# Designing a minibinder against a Uma2 family endonuclease

The target is a Uma2 family endonuclease from an Omnitrophica bacterium.

Target sequence: MPVQTQPYGAFRAEDLLAPGMPEKFVEIIEGELVTMTPAGRFHNRVALRLHLLLSEFCGKRHGLDMGGDNEGFLIERRPDILLSPDASLFRRRPESESPWLEFAPEVAVEVLSPSNTPAEIAYKTAKYFQAGSEQVWIVDPEKRSLEFIHKDGRRVRVEGDEVAMGEGLAEGLEVDLKALFAKP

Starting binder sequence: MRERIEKALKNMPDVSEEDKERILSLLDTKTPEEVLEQFKAEGRAELFARVKFRVEIIEARRQ

A model of the two together, with the target as the first chain:
Amino acid sequence: MPVQTQPYGAFRAEDLLAPGMPEKFVEIIEGELVTMTPAGRFHNRVALRLHLLLSEFCGKRHGLDMGGDNEGFLIERRPDILLSPDASLFRRRPESESPWLEFAPEVAVEVLSPSNTPAEIAYKTAKYFQAGSEQVWIVDPEKRSLEFIHKDGRRVRVEGDEVAMGEGLAEGLEVDLKALFAKP
Amino acid sequence: MRERIEKALKNMPDVSEEDKERILSLLDTKTPEEVLEQFKAEGRAELFARVKFRVEIIEARRQ
């Protein structure tokens, strides 16, 4: 009898369409449904500021799109991997009938909260790159830092009150960390 | 944590027996955080991160 070679978990993205399924704060990790607690207020404020910056950036450019904190990227099937980064930036694709974006965004943004673990971040970063992402951004509100991780392994970390300069698809974007991490 | 990782590895047939054995051996003397950093330094972060994250998912469900 041949040994089963697939990782564990049988949950499919289409299972989310059944009545009674959660509509928000869900991911699928190698066929396992993962529900997340809502993020804290400061985390949400930082994410919102990033959404505003990305939205304005896309509005001044041709052929770019962005995703918010509930945009699902179905990046692998059987087992299914459906990721929902805190923000994303990607080249516009033709419209699809799929409920999810069936590609990895060129830029995936993760805003750290206390519930994130080093293993989770390392795993997702690897999966984004394997699926074709060009950059993963790690935004750390506790350390007041922004790290651009590139698929070739290069890392650019900016912290404190400095301005992070976007690269590649994000060239021309300026992220003022003082404003990004400001308290009310 | 070693015991939970060993159980998770049994359900991951795409991880080689050599890698499974190495992970468990390292956990005899190192914390999971130290093991993750070691695999990161080797350019193999996903190998251990995948196992550790799966254990985290399983444990969260029992809460």
């Amino acid at each position: 009898m041949p040994v089963q070679t697939q990782p564990y978990g049988a949950f499919r993205a289409e299972d989310l369409l059944a009545p009674g399924m959660p509509e928000k704060f869900v991911e699928i990790i190698e066929g396992e449904l993962v529900t997340m607690t809502p993020a804290g207020r400061f985390h949400n404020r930082v994410a919102l500021r990033l959404h505003l910056l990305l939205s304005e950036f896309c509005g001044k450019r041709h052929g770019l799109d962005m995703g918010g904190d509930n945009e699902g990227f179905l990046i692998e099937r059987r087992p299914d991997i459906l990721l929902s980064p805190d923000a994303s930036l990607f080249r516009r694709r033709p419209e699809s009938e799929s409920p999810w974006l069936e590609f990895a965004p060129e830029v995936a943004v993760e805003v750290l909260s206390p519930s994130n673990t080093p293993a989770e971040i390392a795993y997702k970063t690897a999966k984004y790159f394997q699926a074709g992402s060009e950059q993963v951004w790690i935004v750390d509100p506790e350390k007041r830092s922004l790290e651009f991780i590139h698929k070739d392994g290069r890392r650019v970390r900016v912290e404190g009150d400095e301005v992070a300069m976007g690269e590649g698809l994000a060239e021309g974007l300026e992220v003022d960390l003082k404003a990004l991490f400001a308290k009310p | 944590m070693r015991e939970r990782i060993e159980k998770a590895l049994k359900n991951m047939p795409d991880v080689s027996e050599e890698d499974k054995e190495r992970i468990l051996s390292l956990l005899d003397t190192k914390t999971p955080e130290e093991v993750l950093e070691q695999f990161k330094a080797e350019g193999r972060a996903e190998l251990f991160a995948r196992v550790k994250f799966r254990v985290e998912i399983i444990e969260a469900r029992r809460q």

All structures and changes in binding described here are computed predictions, unconfirmed by measurement.

## The middle of binder helix 4

Trial 1 replaces binder Lys52 with Arg. The lysine rests against target Ala119. Compared with the reference, the best design so far and at this point the starting binder, predicted binding is far weaker. The variant cannot be placed reliably on the target, so its contacts are unknown. The bulkier guanidinium group may fit poorly beside target Ala119. Lys52 stays.

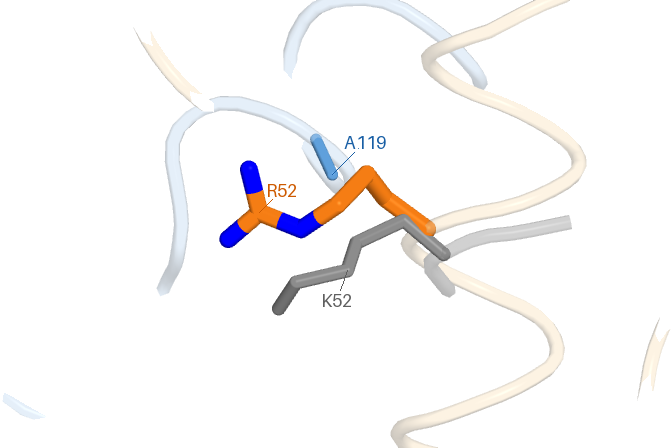
Lys52 to Arg beside target Ala119, with the old side chain in gray, the new one in orange and the target in blue. Dashes in these pictures mark polar contacts in a single prediction; a bond that most other predictions lack is treated as absent in the text.

Trial 2 changes binder Phe53 to Val. The ring sits among target Ile29, Ala119, Glu120, Tyr123 and Lys124. Following this replacement, the binder is expected to bind much less tightly. No dependable binding arrangement emerges. Valine is hydrophobic too, but probably too short to fill the space the ring occupies. The reference is unchanged.

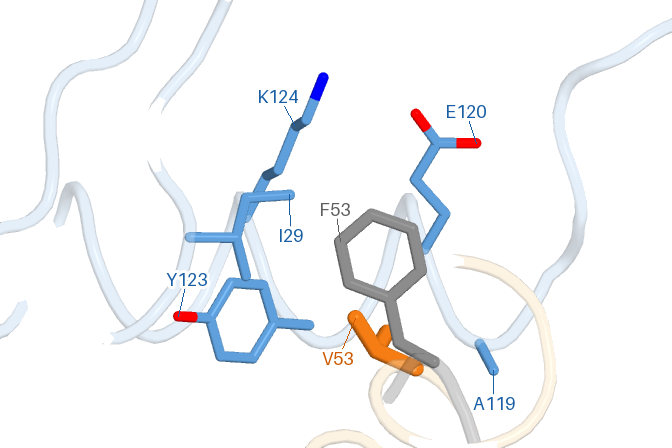
Phe53 to Val among target Ile29, Ala119, Glu120, Tyr123 and Lys124.

Trial 3 combines binder Gln38 to Asn, Ala49 to Gly, Phe53 to Val and Ala60 to Pro. Ala49 lies against target Ala119, Ala122 and Tyr123, one helical turn from Phe53, while Gln38 and Ala60 have no lasting target contact. Under these replacements, modelled binding is far worse. The binder docks differently, and of the four new residues only Val53 keeps a steady contact, with target Tyr123. Lost packing and the tendency of glycine and proline to destabilize helices could both contribute. None is kept.

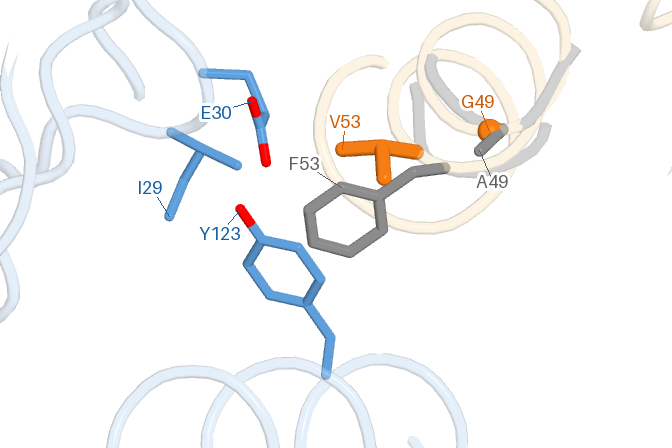
Phe53 to Val and Ala49 to Gly near target Ile29, Glu30 and Tyr123, with the old binder overlaid on the new pose.

## The end of binder helix 4

Trial 4 changes binder Arg61 to Lys. The arginine lies against target Glu32, forms a salt bridge with it and hydrogen-bonds to the backbone of target Leu33. The variant's predicted affinity increases. Lysine keeps both polar interactions and gives up the packing. A slimmer cation may make these bonds with less strain, though the contacts alone do not explain the gain. This variant becomes the reference.

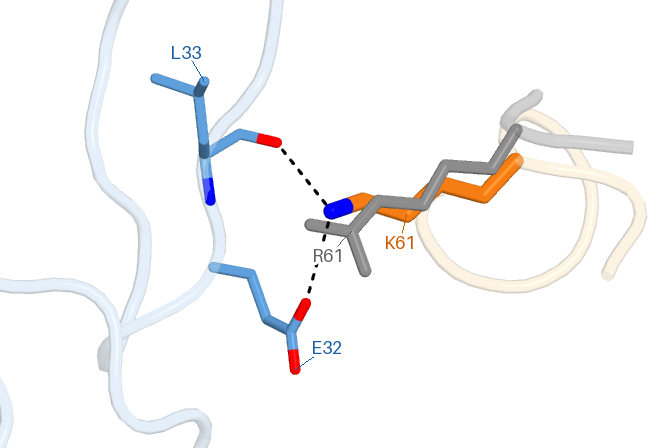
Arg61 to Lys beside target Glu32 and Leu33.

## The central patch and its polar rim

Trial 5 changes binder Lys52 to Ala, shortening the side chain that meets target Ala119. When this replacement enters the reference, computed binding is essentially unchanged. Ala52 only grazes target Ala119. Binder Arg50 gains a hydrogen bond to target Tyr8, and binder Arg54 moves its salt bridge from target Glu30 to Glu32. Position 52 appears to need neither length nor charge, even though it tolerates arginine poorly. The reference keeps Lys52.

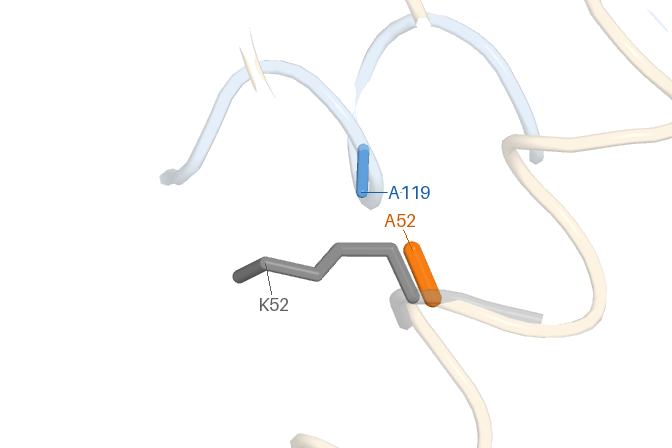
Lys52 to Ala beside target Ala119.

Trial 6 combines binder Asp14 to Glu, Glu46 to Arg, Phe53 to Tyr and Glu56 to Lys. Glu46 touches target Ala126, forms a salt bridge with target Lys127 and hydrogen-bonds to target Gln130. Glu56 hydrogen-bonds to target Thr117, Phe53 contacts target Ile29, Ala119, Glu120 and Tyr123, and Asp14 has no steady partner. Against the reference, predicted binding is far weaker, and no trustworthy pose is found. The two charge reversals are plausible causes, especially an arginine facing target Lys127, but neither is isolated. All four are dropped.

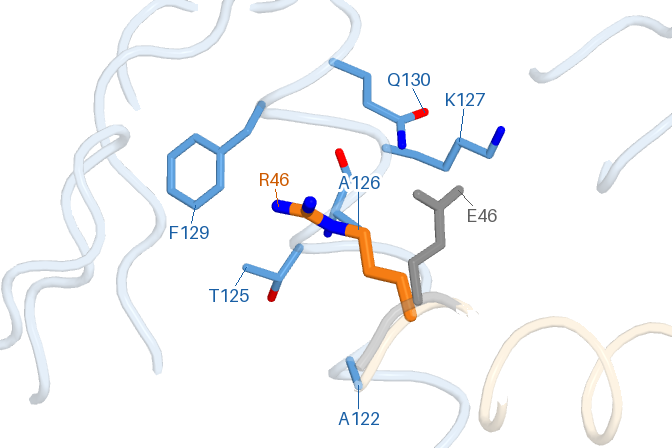
Glu46 to Arg near target Ala126, Lys127 and Gln130, with the variant overlaid on the earlier design's pose.

Trial 7 combines binder Glu3 to Asp, Glu33 to Asp, Lys52 to Ala and Phe53 to Tyr. Neither glutamate consistently reaches the target. Lys52 meets target Ala119, and Phe53 has the same four neighbors as before. Following these replacements, the binder is expected to bind more tightly.

Tyr53 keeps those neighbors and also reaches target Lys124, as Phe53 does in the starting design. Asp33 brushes target Pro118, and Ala52 brushes target Ala119. Binder Arg54 again trades target Glu30 for Glu32, while binder Ala49 loses its packing against target Ala119. Tyrosine may suit a site that is partly hydrophobic and partly charged, but the gain belongs to the whole set. All four enter the reference.

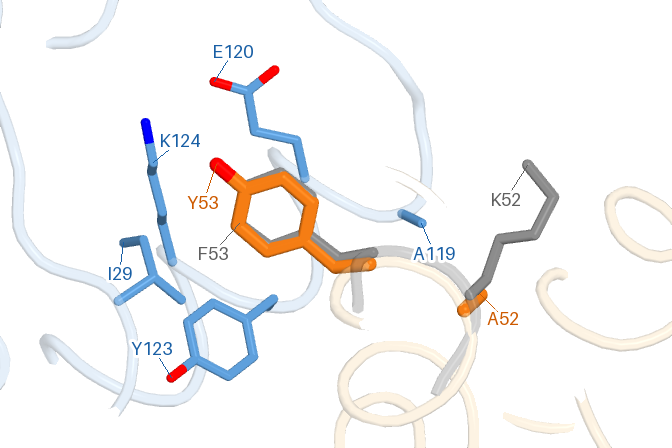
Phe53 to Tyr and Lys52 to Ala among target Ile29, Ala119, Glu120, Tyr123 and Lys124.

Trial 8 changes binder Arg54 to Phe. The arginine lies against target Tyr8 and pairs with target Glu32. Under this replacement, modelled binding is worse. Phenylalanine touches both residues but cannot form the salt bridge, and binder Ala49 regains its contact with target Ala119. The added packing apparently does not make up for losing a charged, hydrogen-bonding group. Arg54 stays.

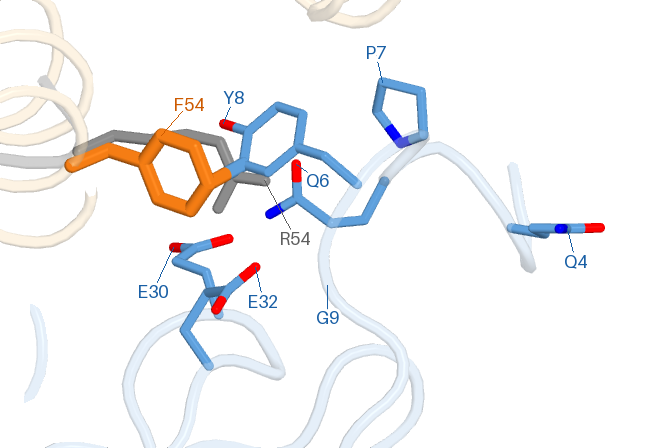
Arg54 to Phe near target Pro7, Tyr8, Glu30 and Glu32.

Trial 9 combines binder Asn11 to Arg, Ala52 to Ser, Arg54 to Trp and Glu56 to Tyr. Asn11 skims target Gln4 through Pro7, and Ala52 skims target Ala119. Arg54 engages target Tyr8 and Glu32, and Glu56 bonds to target Thr117. The variant's predicted affinity decreases sharply, with no reliable structure for the complex. Putting large rings in place of two charged contacts may be responsible, although the other replacements could contribute. The reference stands.

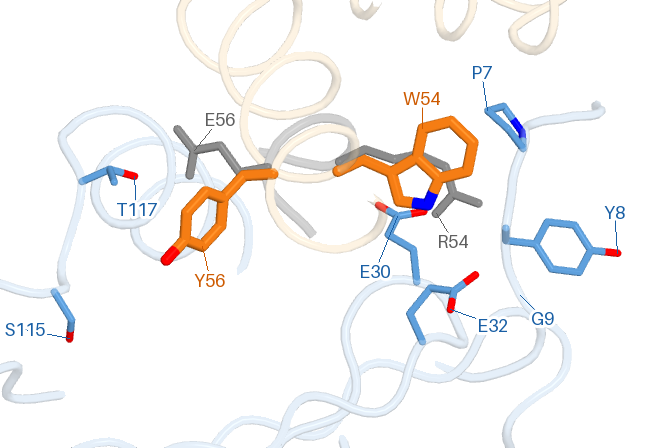
Arg54 to Trp and Glu56 to Tyr near target Tyr8, Glu30, Glu32 and Thr117.

Trial 10 changes binder Arg50 to Lys and Glu56 to Asp. Arg50 lies against target Glu30 and Tyr123 and forms a salt bridge with the former. Glu56 touches and hydrogen-bonds to target Thr117. When the pair is introduced, computed binding is greatly weakened. Lys50 retains only target Tyr123, whereas Asp56 keeps both interactions, and binder Asp14 gains a hydrogen bond to target Tyr8. The lost salt bridge is the likelier cause, suggesting that arginine's reach and shape matter beyond its charge, but neither replacement is tested alone. Both are dropped.

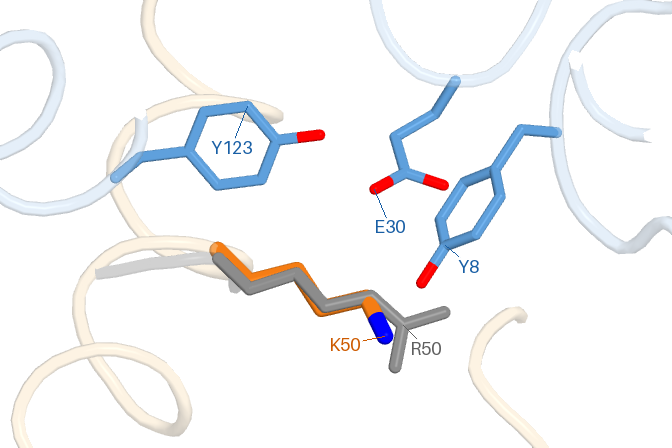
Arg50 to Lys near target Tyr8, Glu30 and Tyr123.

## The flanking helices and the face of helix 4

Trial 11 changes binder Asn11 to Asp and Ala49 to Gly. Asn11 lightly touches target Gln4 through Pro7, and Ala49 nestles against target Ala122 and Tyr123. Relative to the reference, predicted binding is far weaker. Asp11 just reaches target Pro7, Gly49 only grazes target Ala119 and Tyr123, and binder Arg50 gains a hydrogen bond to target Tyr8. Removing the methyl group probably loosens the fit, though the new charge may also matter. Neither is kept.

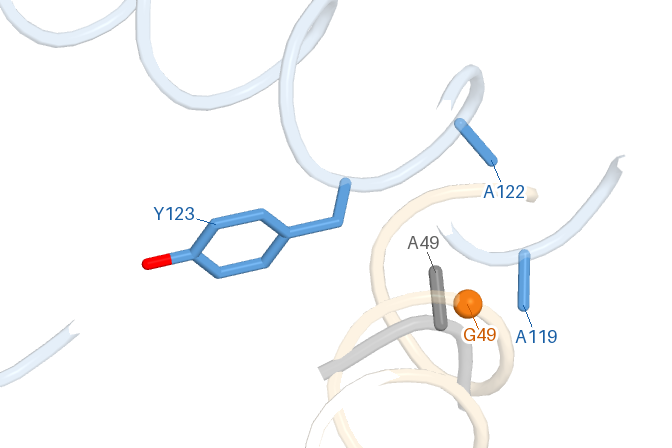
Ala49 to Gly against target Ala119, Ala122 and Tyr123.

Trial 12 changes binder Arg22 to Tyr in helix 2 and Gln38 to Val in helix 3. Neither original residue has a lasting target contact. Following these replacements, the binder is expected to bind more tightly. The new residues have no lasting contact either, although binder Ala49 recovers its packing against target Ala119. The contacts offer no direct explanation, and a subtle shift of the binder's helices is only a possibility. Both enter the reference.

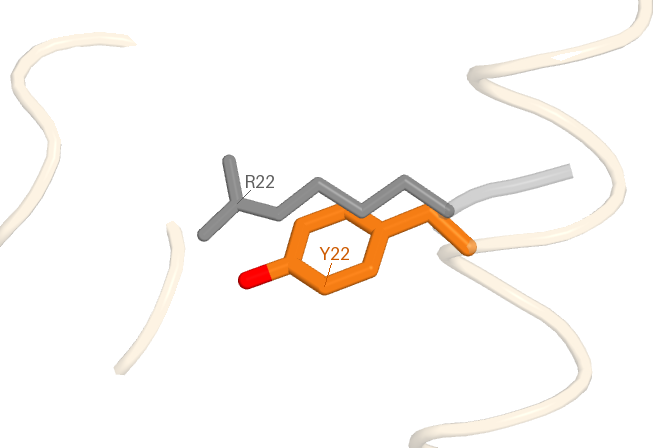
Arg22 to Tyr, with no target residue close enough to be drawn.

Trial 13 combines binder Glu46 to Asn, Arg50 to Ile, Tyr53 to Phe and Glu56 to Asn. Glu46 engages target Ala126, Lys127 and Gln130, and Arg50 engages target Tyr8, Glu30 and Tyr123. Tyr53 fills the central patch, and Glu56 bonds to target Thr117. Under these replacements, modelled binding is far worse, and the binder's placement is uncertain. Neutral residues at positions 46 and 50 cannot form the two salt bridges, a likely cost that cannot be separated from the other changes. The reference is unchanged.

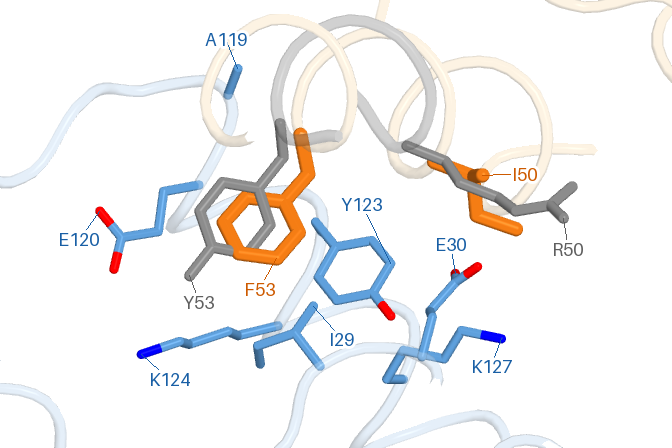
Tyr53 to Phe and Arg50 to Ile near target Ile29, Glu30, Tyr123 and Lys124.

Trial 14 changes binder Ala49 to Gly alone. The alanine fits against target Ala119, Ala122 and Tyr123. The variant's predicted affinity decreases steeply. Glycine makes only faint contact with all three, and binder Pro13 loses its packing against target Pro7. Here this replacement is enough for a large loss, probably because it leaves a gap and makes the helix more flexible. It may also account for part of the losses in trials 3 and 11. Ala49 stays.

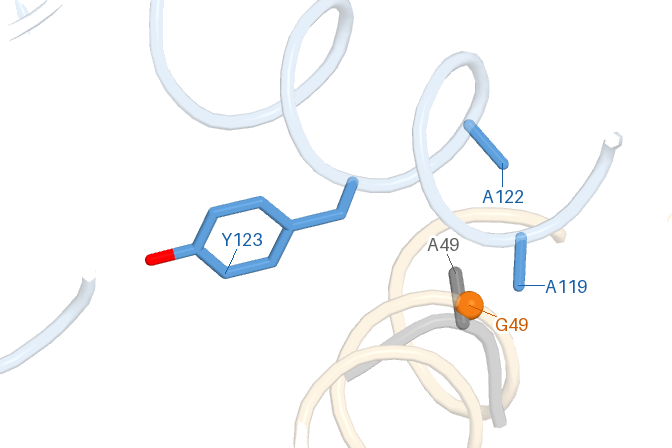
Ala49 to Gly beside target Ala119, Ala122 and Tyr123.

Trial 15 changes binder Asn11 to Ser in helix 1. The asparagine only brushes target Pro7. When serine is introduced into the reference, computed binding is weakened. Ser11 makes glancing contacts with target Thr5, Gln6 and Pro7, which do not explain the loss. Asn11 stays.

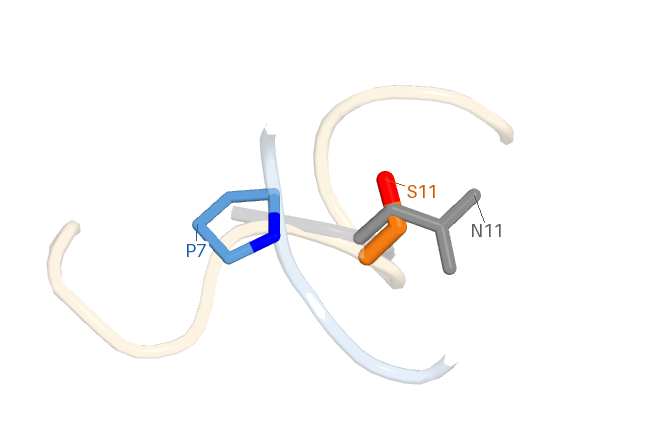
Asn11 to Ser beside target Pro7.

## The whole interface

The best design is the one from trial 12, which has a confidently modelled interface and is predicted to bind far better than the start. It carries Glu3 to Asp, Arg22 to Tyr, Glu33 to Asp, Gln38 to Val, Lys52 to Ala, Phe53 to Tyr and Arg61 to Lys.

Final binder sequence: MRDRIEKALKNMPDVSEEDKEYILSLLDTKTPDEVLEVFKAEGRAELFARVAYRVEIIEAKRQ

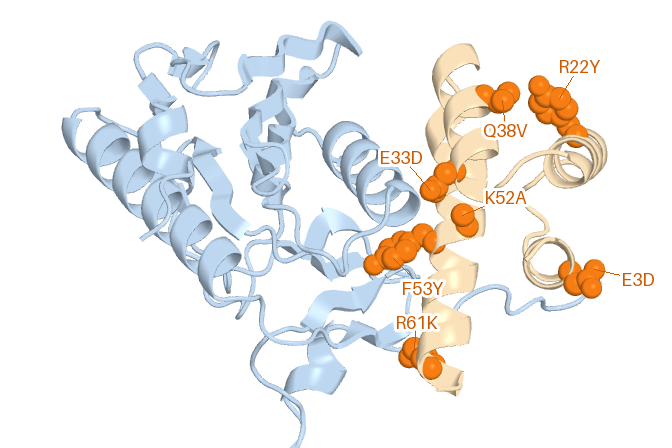
The final complex, with the target in pale blue, the binder in pale orange and side chains that differ from the start as orange spheres.

The predictions favor a binder whose helix 4 presents a closely fitted hydrophobic center. This means alanine at position 49 against target Ala119, Ala122 and Tyr123, and an aromatic ring at 53, tyrosine in the best design, between target Ile29 and the helix bearing target Tyr123. Binder Leu36 and Ile57 extend this packing, though neither is varied.

Around that center, they favor complementary polar side chains: binder Glu46 for target Lys127 and Gln130, Arg50 for target Glu30, Glu56 for target Thr117, and Lys61 for target Glu32 and the Leu33 backbone. Arginine is preferred to phenylalanine at binder position 54 beside target Tyr8, although its polar partner varies and in the final model is the backbone of target Pro7. Binder position 52 accepts lysine or alanine.

The predictions argue most clearly against glycine at 49, arginine at 52 and valine at 53, and less severely against phenylalanine at 54 and serine at 11. Combinations that reverse, remove or shorten the charged side chains at 46, 50 and 56 are also strongly disfavored, though each position's share remains unresolved.